Refining a nanobody against a Bacillota glycosyltransferase

The target is a glycosyltransferase family 2 protein from Bacillota, possibly a single domain of it: MSKVSIIVPIYKVENFLGRCINSIVNQSYKNLEIILVDDGSPDKCGVMIDEYKKSDSRIISLHKKNGGLSDARNYGMKYVTGEYVFFLDSDDYIELDTIEYLVENIKKTMLT

The starting binder is this nanobody, numbered sequentially along its chain: QVQLVESGGGLVQAGGSLRLSCTASGYIKDKPNEAWYRQAPGKERELVAAITPGGEDDYADSVKGRFTISRDNTKNTVSLQMDSLKPEDTAVYYCNALKYVQPFGMNQLFWGQGTQVTVSS

Backbone model:
């Protein structure tokens, strides 16, 4: 089963972050590497990702000095071990079967 | 399916130059995002340089002005020209390719096995 690494760059989204992370943790596709990158957020986000790490062993919580969206994504790429990489905005969320659906359809497309 | 093979590493004196190459075998429908990473013993893997399908490049601050990433689409090769090498550039260098898998919004990641670069003082 292919591993999917999900990179979530995080800055000043404390009111949305819980919804985002919960949508990832509860995915039907279980073989995930969840890379949460705190881009020097001045709000509660940094503490929140460390707390989520305690409850799900697939989570890697990272902290860096603020450098912007692209810099945070590149920082997360340093830790990627998955065959697939999915970038998710920290103020967004995905349906529970999103990753499973994507993996299944990618495999069908690669055969054609 | 797709394999990335690095070459061009070796031992060089400080101030010298090396050119790394990363060649893709197998089918790649669209040009991927490609990058070079490096990892020194006991250190975290770090981004060195990246190039987009459109040719936009980016560099780590530590190598700006000294390293140049380039792509040769006719040979499916991405190169890293490393000039003015310093002992702190010593590391295993890895290329990768991040291919957007349309229409699904997911990326497929391919890594090379790495090539050693050693810069002596």
């Amino acid at each position: 089963m292919s591993k999917v690494s999900i990179i979530v760059p995080i800055y000043k989204v404390e009111n949305f972050l819980g919804r985002c992370i919960n949508s990832i943790v509860n995915q039907s596709y279980k073989n995930l590497e969840i890379i949460l990158v705190d881009d020097g957020s001045p709000d509660k986000c940094g503490v929140m990702i460390d707390e989520y790490k305690k409850s799900d062993s697939r989570i890697i919580s990272l902290h860096k000095k603020n450098g912007g969206l692209s810099d945070a994504r590149n920082y997360g790429m340093k830790y990627v071990t998955g065959e697939y990489v999915f970038f998710l905005d920290s103020d967004d969320y995905i349906e529970l079967d999103t990753i499973e659906y994507l993996v299944e359809n990618i495999k069908k497309t690669m055969l054609t | 399916q797709v394999q990335l093979v690095e070459s061009g590493g070796g031992l060089v004196q400080a101030g010298g130059s090396l050119r790394l190459s990363c060649t893709a075998s197998g089918y790649i429908k669209d040009k991927p995002n490609e990058a070079w990473y490096r990892q020194a013993p006991g250190k975290e893997r770090e981004l060195v340089a990246a190039i987009t399908p459109g040719g936009e490049d980016d560099y780590a601050d530590s190598v700006k002005g000294r390293f140049t990433i380039s792509r040769d689409n006719t040979k499916n090769t991405v190169s890293l020209q490393m000039d003015s090498l310093k002992p702190e550039d010593t590391a295993v260098y890895y290329c990768n390719a991040l291919k957007y898998v349309q229409p699904f919004g997911m990326n497929q990641l391919f890594w090379g096995q790495g090539t050693q670069v050693t810069v002596s003082s």

All structures and binding outcomes here come from computation rather than measurement.

1. Is the binder predicted to bind better with tyrosine in place of Asn33? Yes, better, and this variant becomes the current lead. Asn33, in CDR1, has no lasting contact with the target, whereas tyrosine reaches Met77 on a target helix. Aromatic rings pair well with methionine's sulfur-bearing chain, which may explain the gain. The binder's Met106 also picks up the target's Ile99.

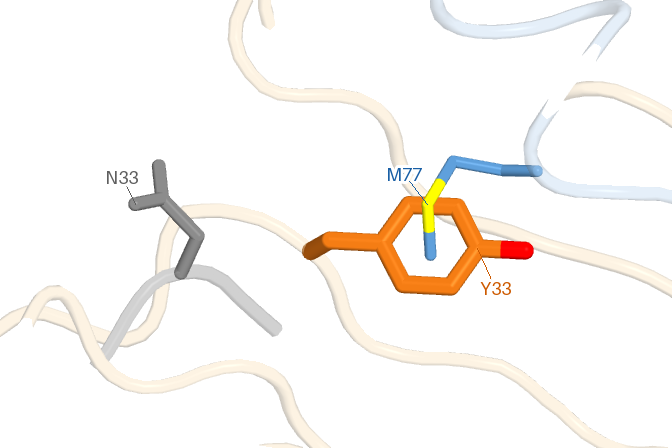
Tyrosine (orange) in place of Asn33 (gray), beside the target's Met77 (blue). The close-ups each come from a single predicted structure, whose polar contacts are dashed; the description keeps to bonds found in a majority of the models.

2. Suppose we put tryptophan in place of Pro103: would that be a predicted upgrade? No, more of a wash, so proline stays. This CDR3 proline only grazes the target's Leu102, while tryptophan rests against the target's Thr109. A new contact need not bring a benefit.

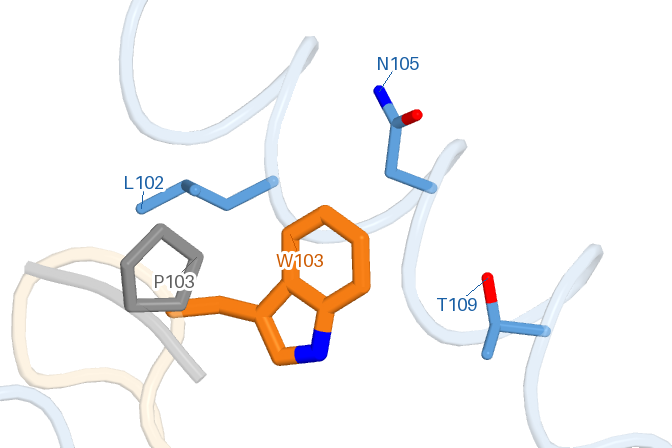
Tryptophan in place of Pro103, with the target's Leu102, Asn105 and Thr109.

3. How does isoleucine in place of Tyr33 compare with the current lead in predicted affinity? It falls far short and is dropped. Tyrosine lies against the target's Met77, but this variant cannot be placed reliably on the target. Isoleucine is shorter and branches near the backbone, so it may be a poor stand-in for a flat ring.

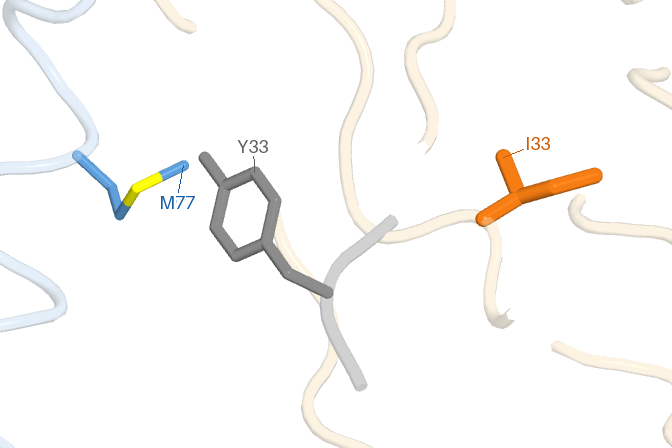
Isoleucine in place of Tyr33, overlaid on the earlier pose near the target's Met77.

4. Does predicted binding go up, down or stay flat with histidine in place of Phe104 and tyrosine in place of Met106? Down, sharply, and neither is kept. In CDR3, Phe104 only brushes the target, but Met106 nestles among the target's Val4, Tyr84, Phe86, Ile99, Leu102 and Ile106. That oily pocket might resist a hydroxyl, though the variant's pose is uncertain and either substitution could be responsible.

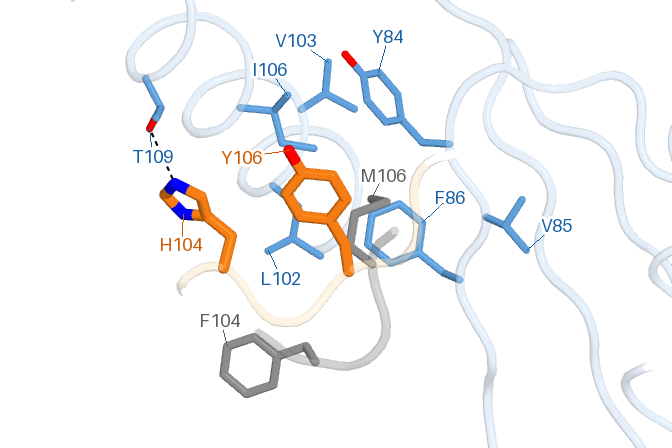
Histidine in place of Phe104 and tyrosine in place of Met106, near the target's Tyr84, Phe86, Leu102 and Ile106.

5. What is the expected effect on affinity of isoleucine in place of Asn107 and glutamine in place of Leu109? It decreases greatly, and both are discarded. These CDR3 residues form backbone hydrogen bonds with the target's Val85 and Glu83, respectively, like a partner strand. Asn107's side chain also bonds to the Val85 backbone, which isoleucine's cannot, and glutamine makes Leu109's nonpolar contact with Val85 polar. No dependable pose emerges to show which matters.

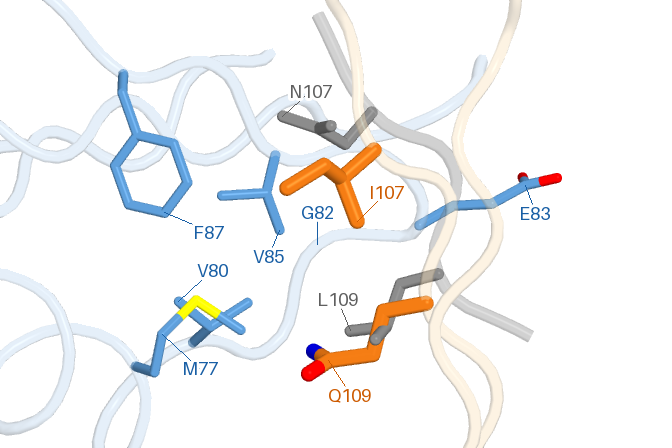
Isoleucine in place of Asn107 and glutamine in place of Leu109, near the target's Glu83, Val85 and Phe87.

6. Does isoleucine in place of Met106 give better modelled binding? No, worse, so methionine remains. Isoleucine still meets the target's Tyr84, Phe86, Leu102 and Ile106 but misses its Val4 and Ile99, suggesting that this pocket rewards reach as well as greasiness. Elsewhere, the binder's Val101 loses its contact, while its Leu98 and Trp111 find new ones.

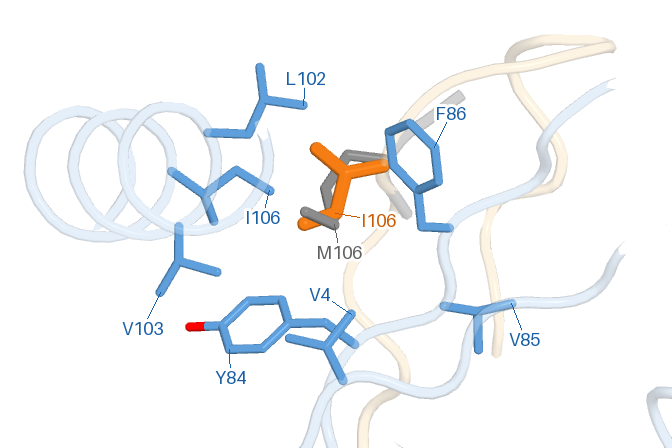
Isoleucine in place of Met106, among the target's Val4, Tyr84, Phe86, Leu102 and Ile106.

7. Suppose we try phenylalanine in place of Tyr33 and aspartate in place of Thr52: is an upgrade expected? No, a downgrade, and the current lead stands. Phenylalanine preserves the contact with the target's Met77, but aspartate gives up the one that Thr52, in CDR2, makes with the target's Asn74. That loss is a plausible cause, although the missing tyrosine hydroxyl could also count.

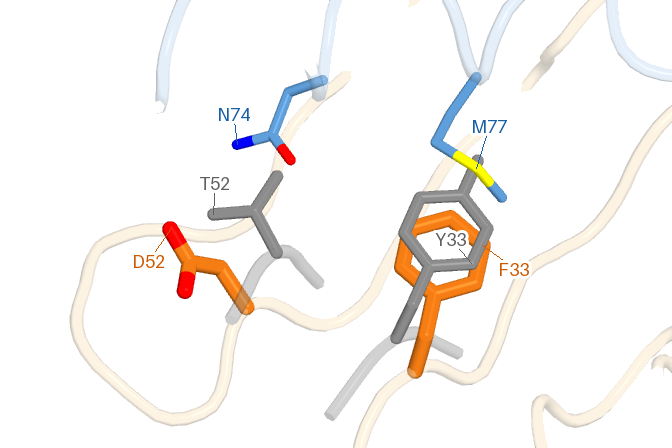
Phenylalanine in place of Tyr33 and aspartate in place of Thr52, with the target's Asn74 and Met77.

8. How does predicted affinity compare with aspartate in place of Leu98 and proline in place of Asn107? It falls well below that of the current lead, which stays. CDR3's Leu98 covers the target's Val85 and Phe87, an unwelcoming surface for a charge. Proline lacks the backbone NH used in strand pairing, which could upset Asn107's link to Val85. Both explanations are tentative, since the variant has no trustworthy pose.

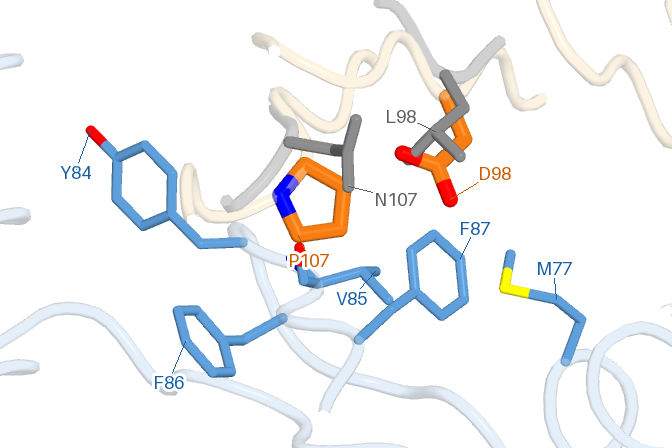
Aspartate in place of Leu98 and proline in place of Asn107, overlaid on the earlier pose by the target's Val85 and Phe87.

9. Up, down or flat: where does modelled binding go with isoleucine in place of Tyr33, aspartate in place of Asn107 and glutamate in place of Gln108? Far down, and none is retained. The originals touch the target's Met77, Val85 and Tyr84, respectively, while the variant's placement is unclear. New negative charges near the target's Glu83 may hurt, but Ile33 alone was already very costly in round 3.

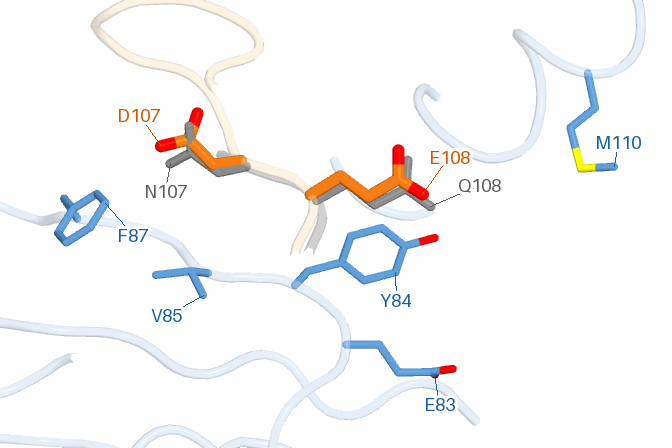
Aspartate in place of Asn107 and glutamate in place of Gln108, near the target's Glu83, Tyr84 and Val85.

10. What happens to computed affinity with methionine in place of Tyr33 and histidine in place of Pro53? It decreases, so both are set aside. Methionine touches the target's Asn74 as well as Met77, but histidine loses the CDR2 proline's faint contact with Asn74. The binder's Thr52 also leaves Asn74 and its Leu98 leaves the target's Phe87, though its Trp111 gains a contact. Neither substitution can be singled out.

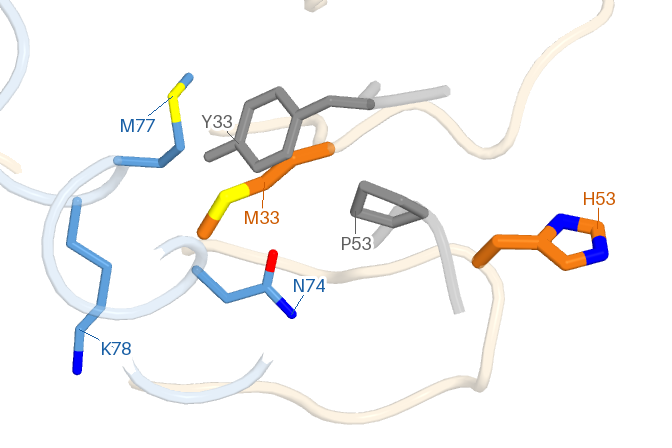
Methionine in place of Tyr33 and histidine in place of Pro53, with the target's Asn74, Met77 and Lys78.

11. Is binding predicted to be better with leucine in place of Glu34, methionine in place of Asp58 and leucine in place of Phe104? Yes, better, and all three enter the current lead. Position 34, in CDR1, makes no steady contact either way. In CDR2, Asp58's salt bridge to the target's Lys78 gives way to methionine lying against Lys78 and Asn74. Leu104 meets the target's Asp89, where phenylalanine only skimmed its Phe86 and Leu102. The credit cannot be divided, but the salt bridge appears dispensable.

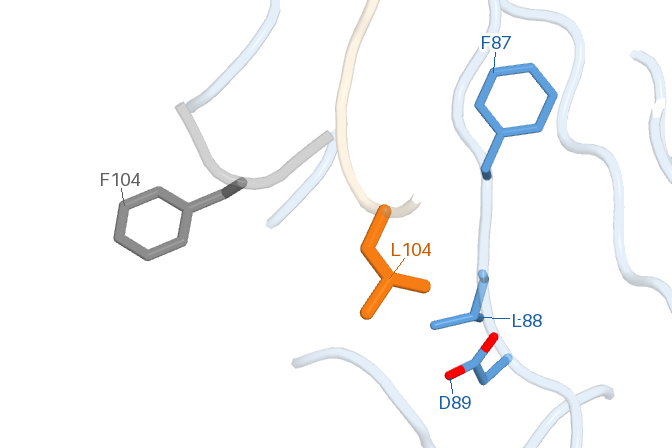
Leucine in place of Phe104 near the target's Phe87, Leu88 and Asp89, with the old binder overlaid on the new pose.

12. Suppose we use histidine in place of Tyr33 and alanine in place of Leu109: would the model call that an upgrade? No, a steep downgrade, and neither carries forward. Histidine loses the target's Met77 and merely grazes its Asn74. Alanine keeps the backbone bond to the target's Glu83 but sheds leucine's packing against Val80, Glu83, Tyr84 and Val85. The binder's framework residues Tyr37 and Trp111 lose hydrogen bonds too, suggesting a wider loosening.

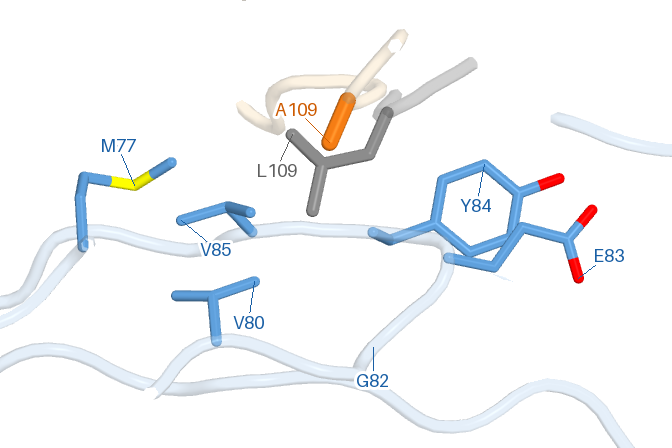
Alanine in place of Leu109, with the target's Val80, Glu83, Tyr84 and Val85.

13. How does a variant with glutamine in place of Tyr33 and methionine in place of Leu109 compare in expected affinity? It trails the current lead by a wide margin and is dropped. Glutamine makes no lasting contact. Methionine holds the target's Val80 and Val85 and the backbone bond to Glu83, but packs less widely than leucine, and the binder's Trp111 again lets go of the target's Thr81 and Gly82. Either substitution could account for the drop.

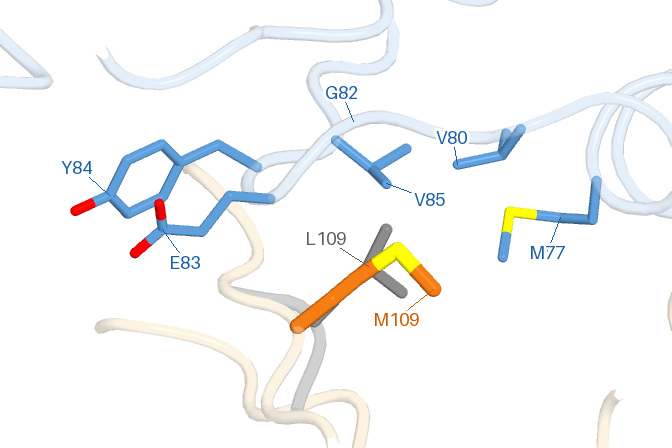
Methionine in place of Leu109, with the target's Val80, Glu83, Tyr84 and Val85.

14. Is predicted binding up, down or flat with glutamate in place of Pro103? Down, by a lot, so proline is kept. Proline now brushes the target's Arg73 and Phe87, and glutamate just as lightly touches its Asn105 and Thr109, which explains little. Elsewhere the binder's contacts shift, with Met106 and Trp111 losing some. Since tryptophan was tolerated in round 2, the charge may matter more than the loss of proline.

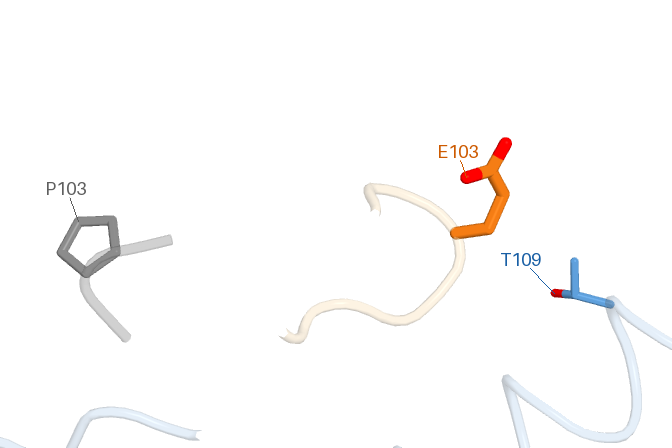
Glutamate in place of Pro103 near the target's Thr109, with the old binder overlaid on the new pose.

15. What does methionine in place of Tyr33 do to modelled affinity? It lowers it greatly, and tyrosine stays. The ring's contact with the target's Met77 gives way to an uncertain pose. Methionine could reach Met77 in round 10, yet that variant also lost ground, so a flexible chain seems a poor replacement for the ring.

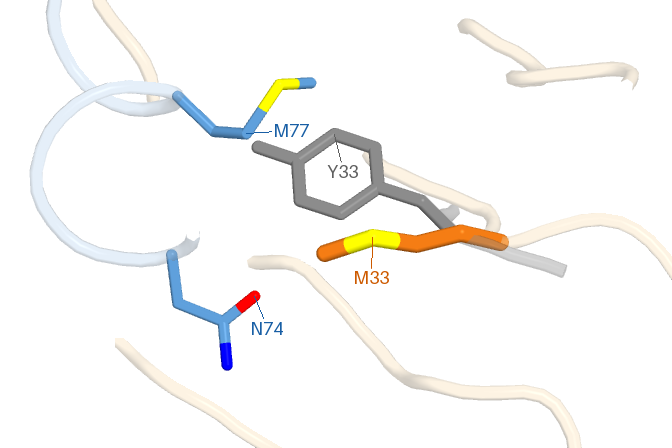
Methionine in place of Tyr33, near the target's Asn74 and Met77.

16. Is the binder expected to bind better with valine in place of Gly105 and tryptophan in place of Met106? Yes, better, and both join the current lead. Valine keeps glycine's backbone hydrogen bond to the target's Phe87 and adds a side chain against Phe86. Tryptophan retains the target's Val4, Tyr84, Phe86 and Leu102, trading Ile99 and Ile106 for Val85 and Val103. Together these CDR3 residues probably cover the hydrophobic surface between strand and helix more fully.

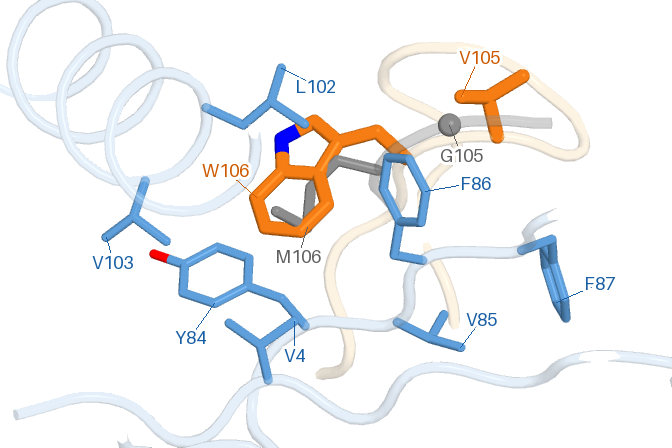
Valine in place of Gly105 and tryptophan in place of Met106, with the target's Val4, Tyr84, Phe86, Phe87, Leu102 and Val103.

17. Suppose we introduce phenylalanine in place of Leu104, glycine in place of Val105 and serine in place of Asn107: is that a predicted upgrade? No, a large downgrade, and none is adopted. Position 104 touches the target only lightly either way. Glycine gives up valine's contact with the target's Phe86, while serine adds one with its Val85, and both backbone bonds survive. The binder's Tyr37 also slips off the target's Val80. Lost packing may contribute, but the causes are entangled.

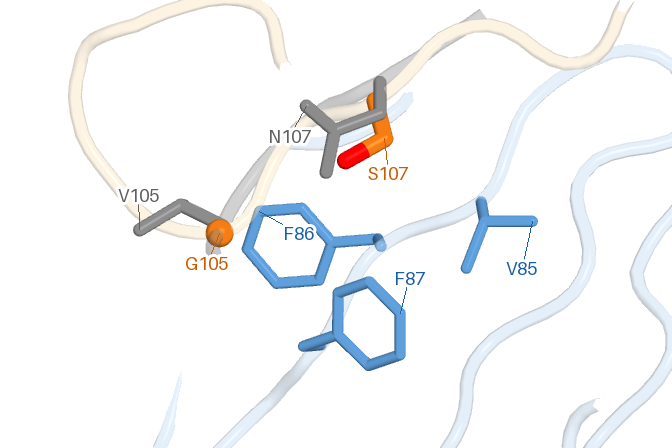
Glycine in place of Val105 and serine in place of Asn107, along the target's Val85, Phe86 and Phe87.

18. How does serine in place of Asn107, on its own, compare in computed affinity? It falls far short of the current lead, with no reliable pose, so asparagine remains. This substitution alone could therefore explain the previous round. Asn107 now holds the target's Val85 only through its backbone, as serine also can, so the contacts do not reveal why its side chain matters.

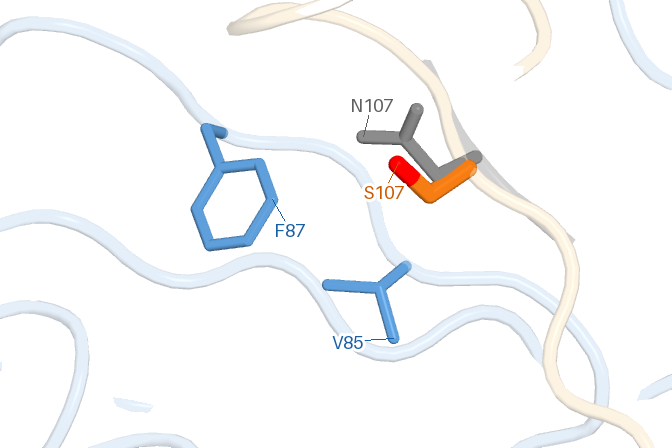
Serine in place of Asn107, near the target's Val85 and Phe87.

19. Does expected binding go up, down or stay flat with methionine in place of Trp106? Down, so tryptophan stays. Methionine regains the target's Ile99 but loses its Val85 and Val103. The binder's Val105 also parts from the target's Phe86 and Phe87, with the backbone bond passing to the binder's Leu104. Tryptophan thus contributes in its own right, perhaps by filling the pocket and steadying its neighbor.

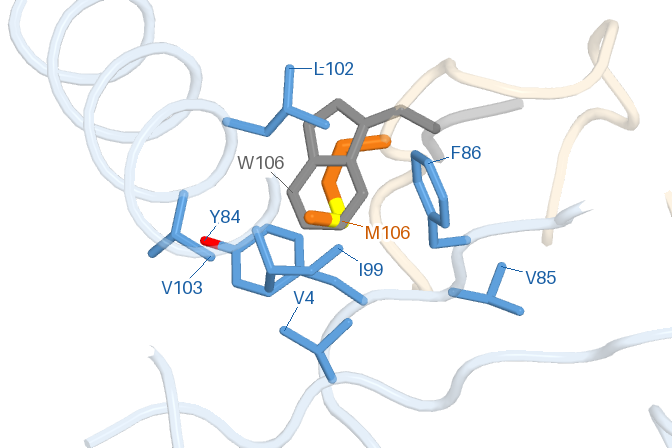
Methionine in place of Trp106, among the target's Val4, Tyr84, Phe86, Ile99, Leu102 and Val103.

The best design overall comes from round 16 and carries Tyr33, Leu34, Met58, Leu104, Val105 and Trp106. It is predicted to bind far better than the starting nanobody, with moderate confidence in the modelled interface.

Its sequence is: QVQLVESGGGLVQAGGSLRLSCTASGYIKDKPYLAWYRQAPGKERELVAAITPGGEDMYADSVKGRFTISRDNTKNTVSLQMDSLKPEDTAVYYCNALKYVQPLVWNQLFWGQGTQVTVSS

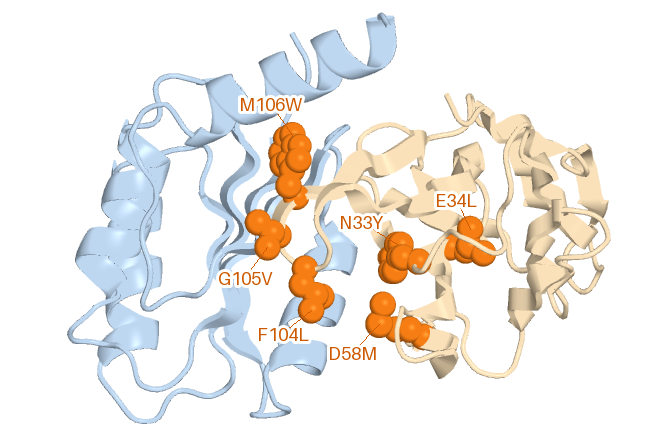
The final complex, with the target pale blue, the binder pale orange and the side chains that differ from the start as orange spheres.

For this target, the predictions favor a CDR3 that pairs with an exposed strand, with binder positions 105, 107 and 109 bonding to the backbone of the target's Phe87, Val85 and Glu83. They favor a large hydrophobic side chain at binder position 106, tryptophan above all, in the pocket around the target's Val4, Tyr84, Phe86 and Leu102. Asparagine is preferred at 107. Valine at 105 and leucine at 109 supply nonpolar packing, though neither was tested in isolation.

Along the target's Asn74 to Lys78 helix, the predictions favor tyrosine at binder position 33 against Met77. The binder's Thr52 and Met58 meet the target's Asn74, while its framework residues Tyr37, Leu47 and Trp111 cover the stretch from Met77 to Gly82.

The predictions argue most directly against isoleucine or methionine at binder position 33, glutamate at 103, a smaller side chain at 106 and serine at 107. Combinations that added negative charge or proline beside the target strand, or replaced the binder's Leu109, also fared poorly.